Student: The site centres on a lysine, set in a strand just before a loop with two prolines. It belongs to a DUF6876 domain-containing protein from Sporomusaceae, and the binder is a 71-residue minibinder.

Target sequence: MKPKEEILDVLNNSVCTENYYKVSPIPGFPVITDGVLVLTEAADCYWLLDVIGSYQNNTKLDKNFQVWTLNVNTENNSAVIRGYNDTTLIVTQQIPCTDFPPEEVKLYLIDGVILLPSEY

Starting binder: SLHIIFRFVKDGKKIQMKLGLENFKEILNLEFGIEDVDEDPESEDFKRNVELIKELLEKDGDEVKSIQVQN

This is the structural model for those sequences.
């Protein structure tokens, strides 16, 4: 687990991905960018990718453009994951306990690719 | 340590999947029910298990271009 400041640097400074990575062979599971791979390893948050991936058979989600957010309550180390079609809330999942260092992160899922907003 | 790297192209994107030995075993168990995975990359069982995972990826529409076993 990297310090919060180092994770924030990844989130803010990742640009144009060179490569894409498949993190699960499960059909329909999204691939990730260089920036998301670095984030995932730095924050030990493969579980977040697993949650997002587990919803991709939900027919209410727009496969072309989704927004995923994680908001962490640092007072009790709980969190909420939300999945959106653009700005329309489709998914809410409570996370009872996480040590994810930043209070929030936003990810885009576009055409089967999870990417950081800075990479968009 | 031992990794299997699958490289493929989908929709013009160069994609790779890098599996450590434990992830390799986990996938084979979950998707194919295989419990005793040969860890020797030169064995025929290992090579057959790599082909099983390749076939799983190709079902998803991924076109596998190369497979590399790396220490």

Tutor: That lysine is the target's Lys22. The binder's second strand pairs with its strand, while two binder helices meet the loop carrying Pro25 and Pro27. However plausible they seem, these structures and binding effects are computed, not measured.

Student: Take the starting binder as the baseline. Its Ile15, in the second strand, nestles against the target's Tyr20, Tyr21, Lys22 and Val31. What does I15W do?

Tutor: It is predicted to weaken binding, so isoleucine stays. The variant has no reliable placement on the target, perhaps because tryptophan is too bulky for that niche.

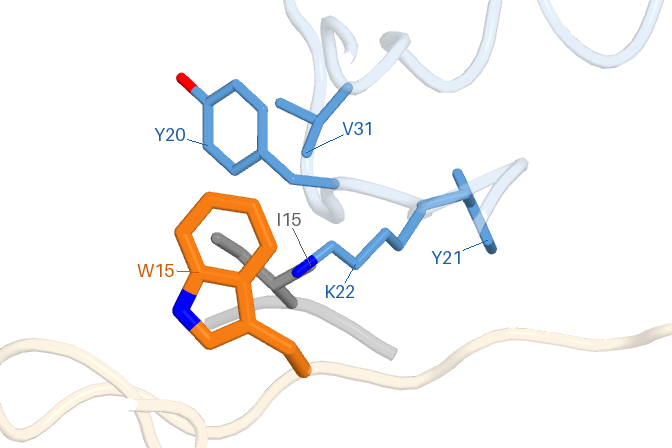
I15W with target Tyr20, Tyr21, Lys22 and Val31; in close-ups the old side chain is gray, the new one orange and the target's residues blue. Dashes in these pictures mark polar contacts in a single prediction; only those that persist from model to model count as bonds in the text.

Student: Binder Asp62, in a loop, forms a salt bridge with target Lys22. What about D62Y?

Tutor: This variant is expected to be a far stronger binder and becomes the baseline. Tyr62 lies against Lys22, while binder Met17 gains contact with target Ser24, and binder Ile53 with Pro25. Either the ring or the removal of a charge near binder Asp60 could be responsible.

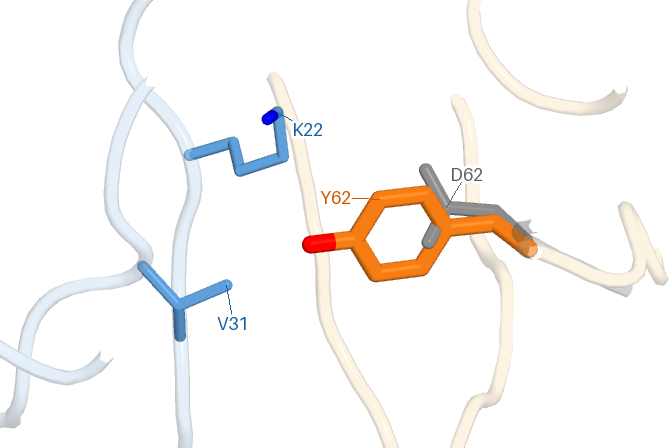
D62Y with target Lys22 and Val31.

Student: Asp60, in the binder's second helix, touches target Pro27 and hydrogen-bonds to the Gly28 backbone. How does D60W fare?

Tutor: The modelled interaction gets much weaker, and Asp60 is kept. No convincing bound arrangement emerges. A large ring probably cannot reproduce aspartate's close polar fit against the loop.

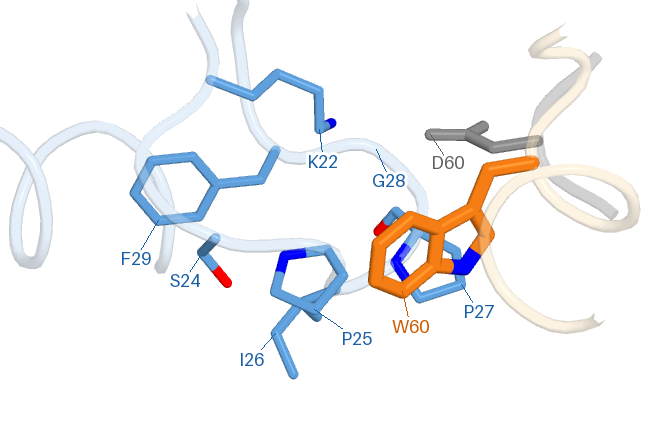
D60W, laid onto the earlier pose, with target Lys22 and Ser24 through Phe29.

Student: Asn23, in the binder's first helix, has no consistent target contact. What happens with N23R?

Tutor: It is predicted to boost binding and joins the baseline. Arg23 hydrogen-bonds to the backbone of target Val23, leans on Tyr46 and forms a salt bridge with Asp50. Its reach and charge seem to outweigh some lost packing at binder Lys13 and Leu57, and the approach of binder Glu26 to the like-charged Asp50.

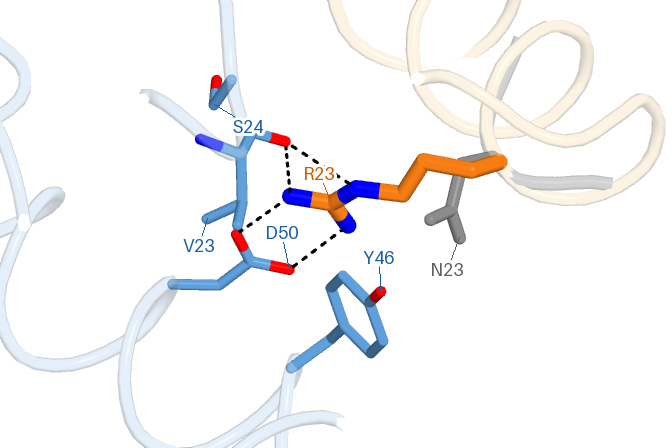
N23R, with the old binder laid onto the new pose, beside target Val23, Ser24, Tyr46 and Asp50.

Student: Binder Tyr62 rests on target Lys22. Suppose it changes by Y62N?

Tutor: That is predicted to be harmless, with no gain to displace tyrosine. Asparagine only grazes Lys22, which suggests that D62Y owes more to losing aspartate than to adding a ring.

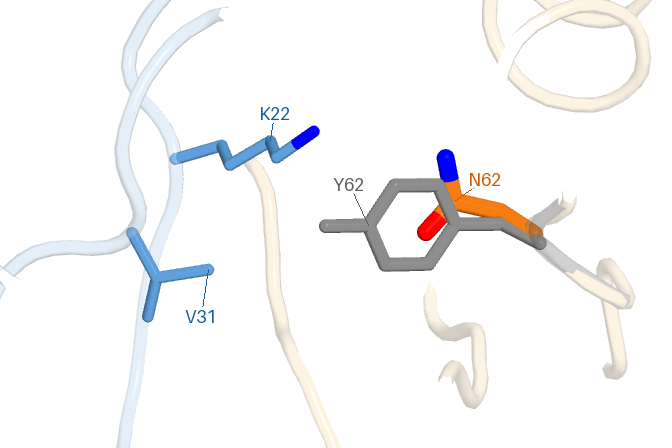
Y62N with target Lys22 and Val31.

Student: In this baseline, binder Asp60 has a salt bridge to target Lys22 besides its Pro27 and Gly28 contacts. And D60S?

Tutor: It is predicted to diminish binding and is set aside. Serine still touches Pro27 but loses the salt bridge and hydrogen bond, and binder Lys13 and Ile15 lose some packing. With both a large and a small replacement falling short, the carboxylate itself probably matters.

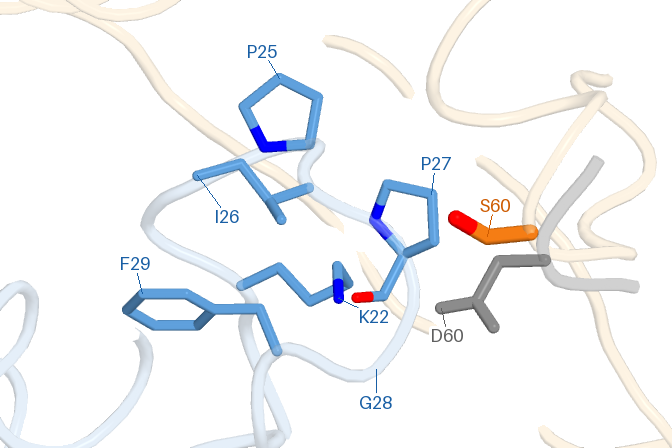
D60S with target Lys22 and Pro25 through Phe29.

Student: Binder Gln16, in the second strand, makes backbone hydrogen bonds with target Tyr20 and Lys22. What does Q16K change?

Tutor: Predicted binding is about the same, so glutamine remains. Lysine keeps those bonds and adds contact with target Tyr21. Strands pair through their main chains, which likely explains the tolerance.

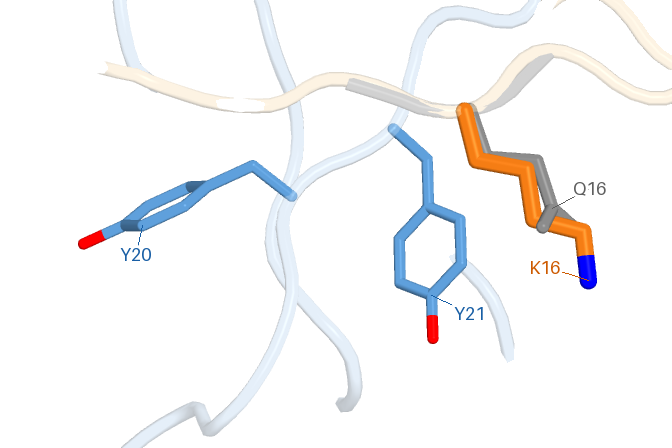
Q16K with target Tyr20 and Tyr21.

Student: How about L56I? That leucine, in the binder's second helix, lies against target Pro25 and Pro27.

Tutor: The modelled interaction holds steady, and the baseline keeps leucine. Isoleucine reaches both prolines too, so a similar hydrophobic side chain apparently serves equally well.

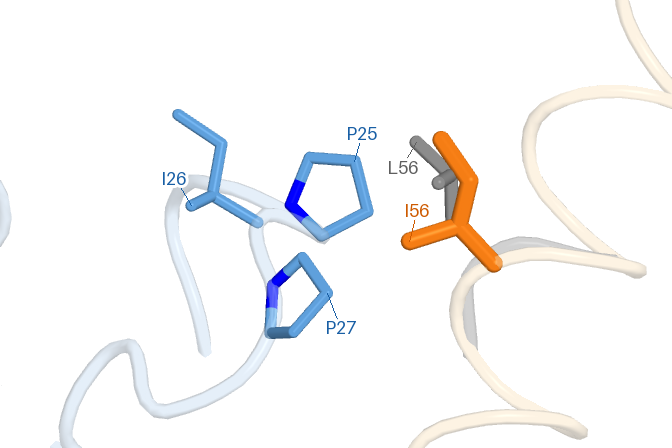
L56I with target Pro25, Ile26 and Pro27.

Student: Glu31, in the binder's first helix, touches target Ile26. What is the effect of E31F?

Tutor: It is predicted to be very harmful, so glutamate stays. Phenylalanine touches Ile26 and Pro27, but binder Leu56 loses Pro27, and binder Arg23 trades its hydrogen bond to the Val23 backbone for one to Ser24. The ring may disturb how the helices sit on the target loop.

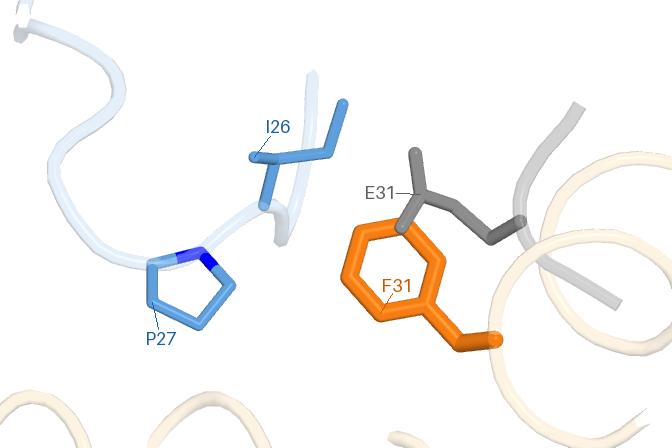
E31F with target Ile26 and Pro27.

Student: Back to binder Ile15, among target Tyr20, Tyr21, Lys22 and Val31. What about I15K?

Tutor: That variant is expected to be a much weaker binder and is dropped. It has no dependable bound position. A positive charge is presumably costly in a hydrophobic niche beside Lys22, so this spot appears to be selective for both size and chemistry.

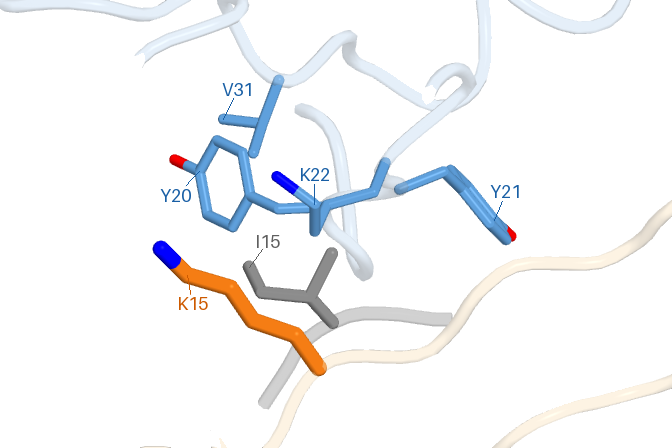
I15K with target Tyr20, Tyr21, Lys22 and Val31.

Student: Binder Arg23 engages target Val23, Tyr46 and Asp50. How does R23F compare?

Tutor: The modelled interaction gets weaker, and arginine is retained. Phenylalanine touches only target Ser24. Packing shifts elsewhere, but that apparently cannot replace a hydrogen bond and salt bridge that the ring is unable to make.

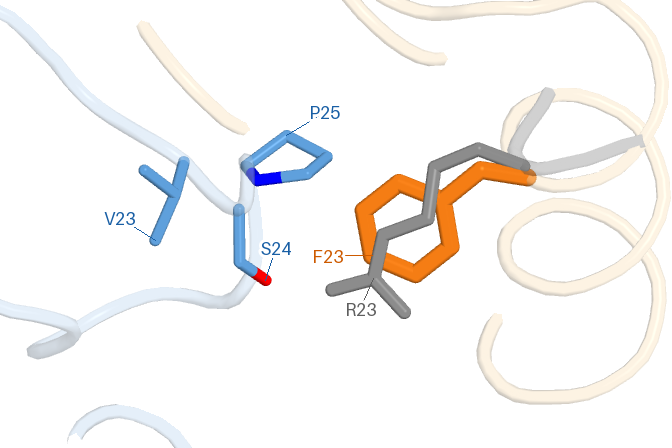
R23F, with the old binder laid onto the new pose, beside target Val23, Ser24 and Pro25.

Student: Gln68, in the binder's third strand, makes no lasting contact with the target. And Q68E?

Tutor: It is predicted to be harmless, leaving the baseline as it is. Glutamate finds no partner either, and the charge is probably too distant to matter.

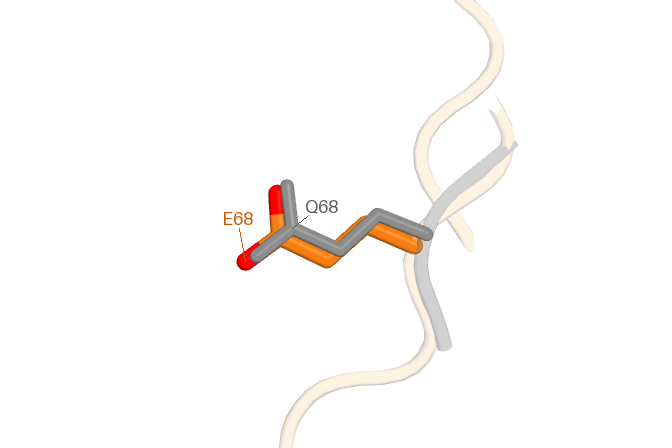
Q68E, with no target residue close enough to draw.

Student: Lys59, in the binder's second helix, just brushes target Pro27. What does K59G do?

Tutor: Expected binding hardly changes, and lysine stays. Glycine gives up that glancing contact, which likely contributes little. It can also destabilize a helix, though no penalty is apparent here.

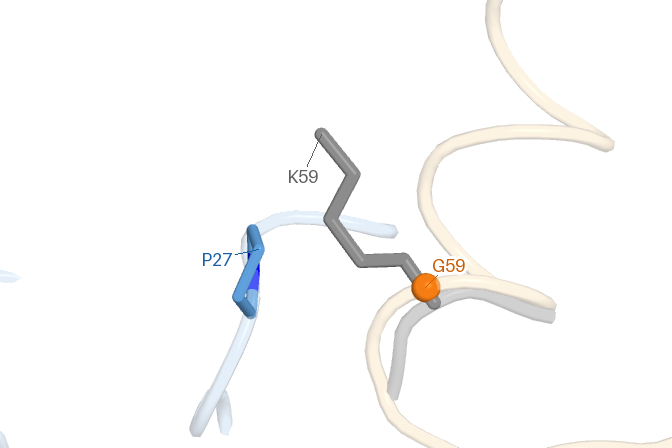
K59G with target Pro27.

Student: Phe8, in the binder's first strand, sits against target Lys22. What follows from F8Q?

Tutor: The variant is expected to be a comparable binder and is not adopted. Glutamine scarcely reaches Lys22, while binder Leu57 picks up contact with it, and binder Lys13 and Leu56 lose some packing. Other side chains around Lys22 may make the ring dispensable.

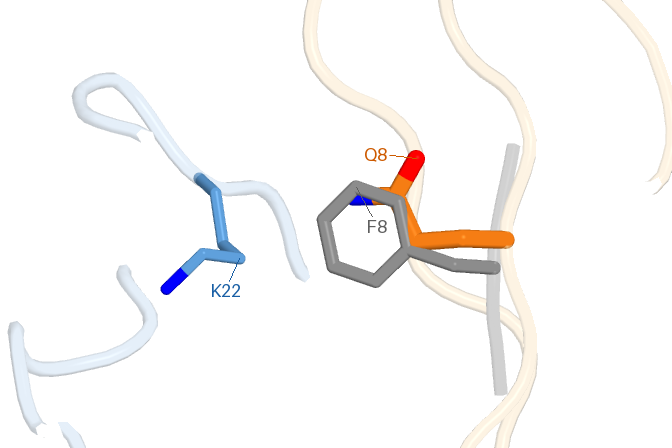
F8Q with target Lys22.

Student: Ile27, in the binder's first helix, rests on target Pro25. How does I27T fare?

Tutor: It is predicted to strengthen binding and is carried forward. Threonine still touches Pro25, and binder Leu19, Glu31 and Tyr62 gain contacts with target Pro25, Pro27 and Val31, respectively. Binder Glu26 no longer sits close to Asp50, although Leu56 loses Pro25 and Asp60 loses its salt bridge. The smaller side chain may let the binder settle more favorably overall.

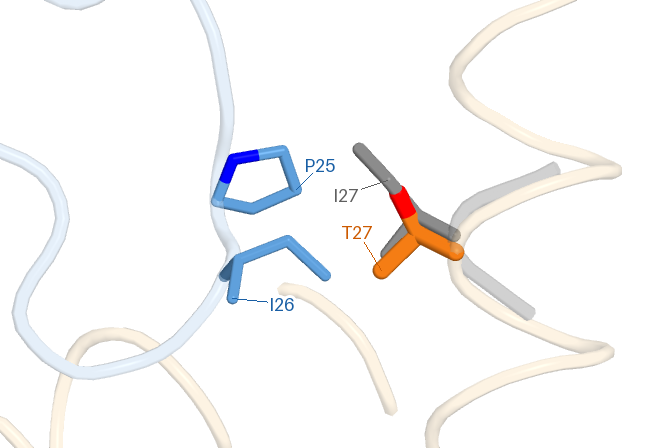
I27T, with the old binder laid onto the new pose, beside target Pro25 and Ile26.

Student: Binder Gln16 still pairs with the backbone of target Tyr20 and Lys22. What about Q16L?

Tutor: The modelled interaction is essentially unchanged, as is the baseline. Leucine preserves the pairing and touches target Tyr21; binder Asp60 regains its salt bridge, while Glu31 loses Pro27. As with lysine, the backbone seems to do the work.

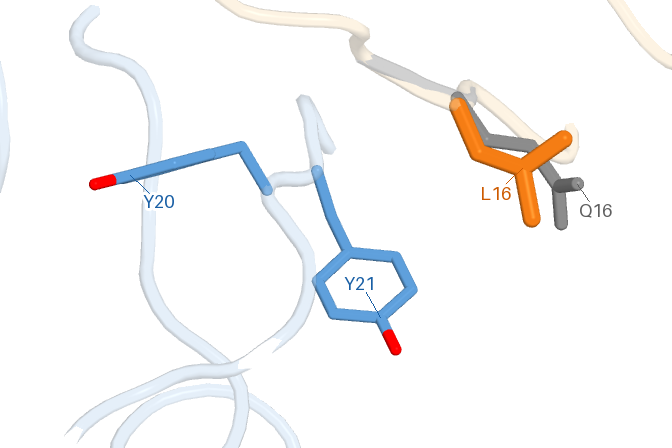
Q16L with target Tyr20 and Tyr21.

Student: Binder Arg23 now contacts the target's Val23 backbone and Asp50. What happens with R23S?

Tutor: This mutation is predicted to diminish binding, so arginine stays. Serine makes no sustained target contact, and binder Glu31 and Leu57 lose contacts with the prolines. Like asparagine and phenylalanine, it lacks the long, positively charged side chain that this position seems to reward.

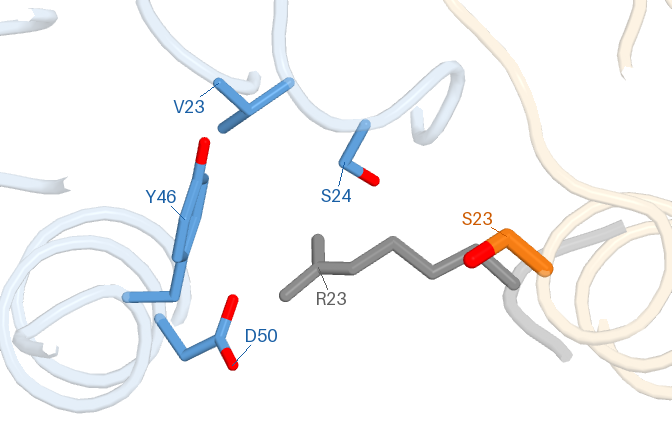
R23S with target Val23, Ser24, Tyr46 and Asp50.

Student: Ile53, in the binder's second helix, touches target Pro25. And I53V?

Tutor: It is predicted to be harmless but no help, and isoleucine remains. Valine still meets Pro25, which is probably enough. Binder Arg23 loses its hydrogen bond to the Val23 backbone, hinting that this bond is not essential by itself.

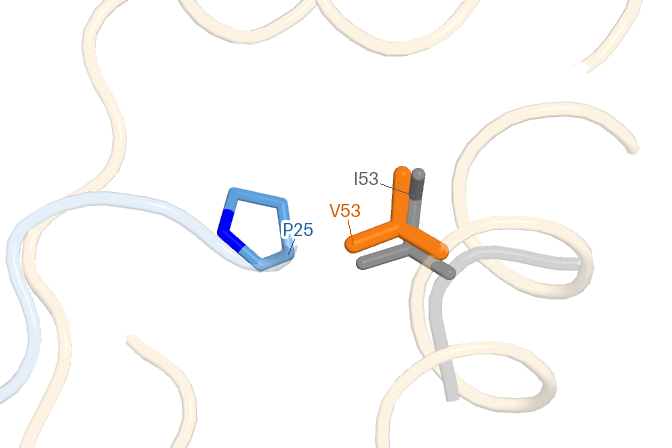
I53V with target Pro25.

Student: Which variant comes out best overall?

Tutor: The one combining D62Y, N23R and I27T. It is expected to be a far stronger binder than the start, and its interface is predicted with confidence.

Its sequence: SLHIIFRFVKDGKKIQMKLGLERFKETLNLEFGIEDVDEDPESEDFKRNVELIKELLEKDGYEVKSIQVQN

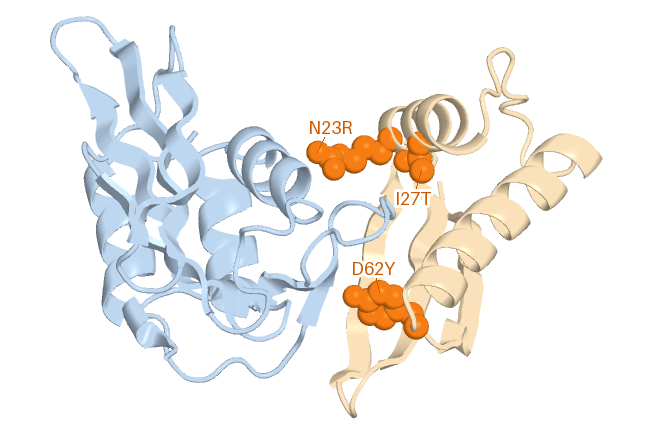
The whole final complex, with the target pale blue, the binder pale orange and side chains that differ from the start as orange spheres.

Student: So what does this target want from a binder?

Tutor: The predictions favor a strand paired with target Tyr20 and Lys22 through the backbone of binder position 16, whose side chain can vary. Beside it, position 15 needs a medium-sized hydrophobic residue such as isoleucine. They also favor arginine at binder position 23, reaching target Asp50, and aspartate at 60, meeting the target's Gly28 backbone.

Around target Pro25 and Pro27, they favor modest hydrophobic side chains at binder positions 53 and 56, threonine over isoleucine at 27, and glutamate over phenylalanine at 31. At 62, neutral tyrosine or asparagine serves, while 8, 59 and 68 tolerate the mutations tried.

They argue against bulk or positive charge at 15, giving up Arg23 or Asp60, a bulky ring at 31, and aspartate at 62, even though it can form a salt bridge with the target's Lys22.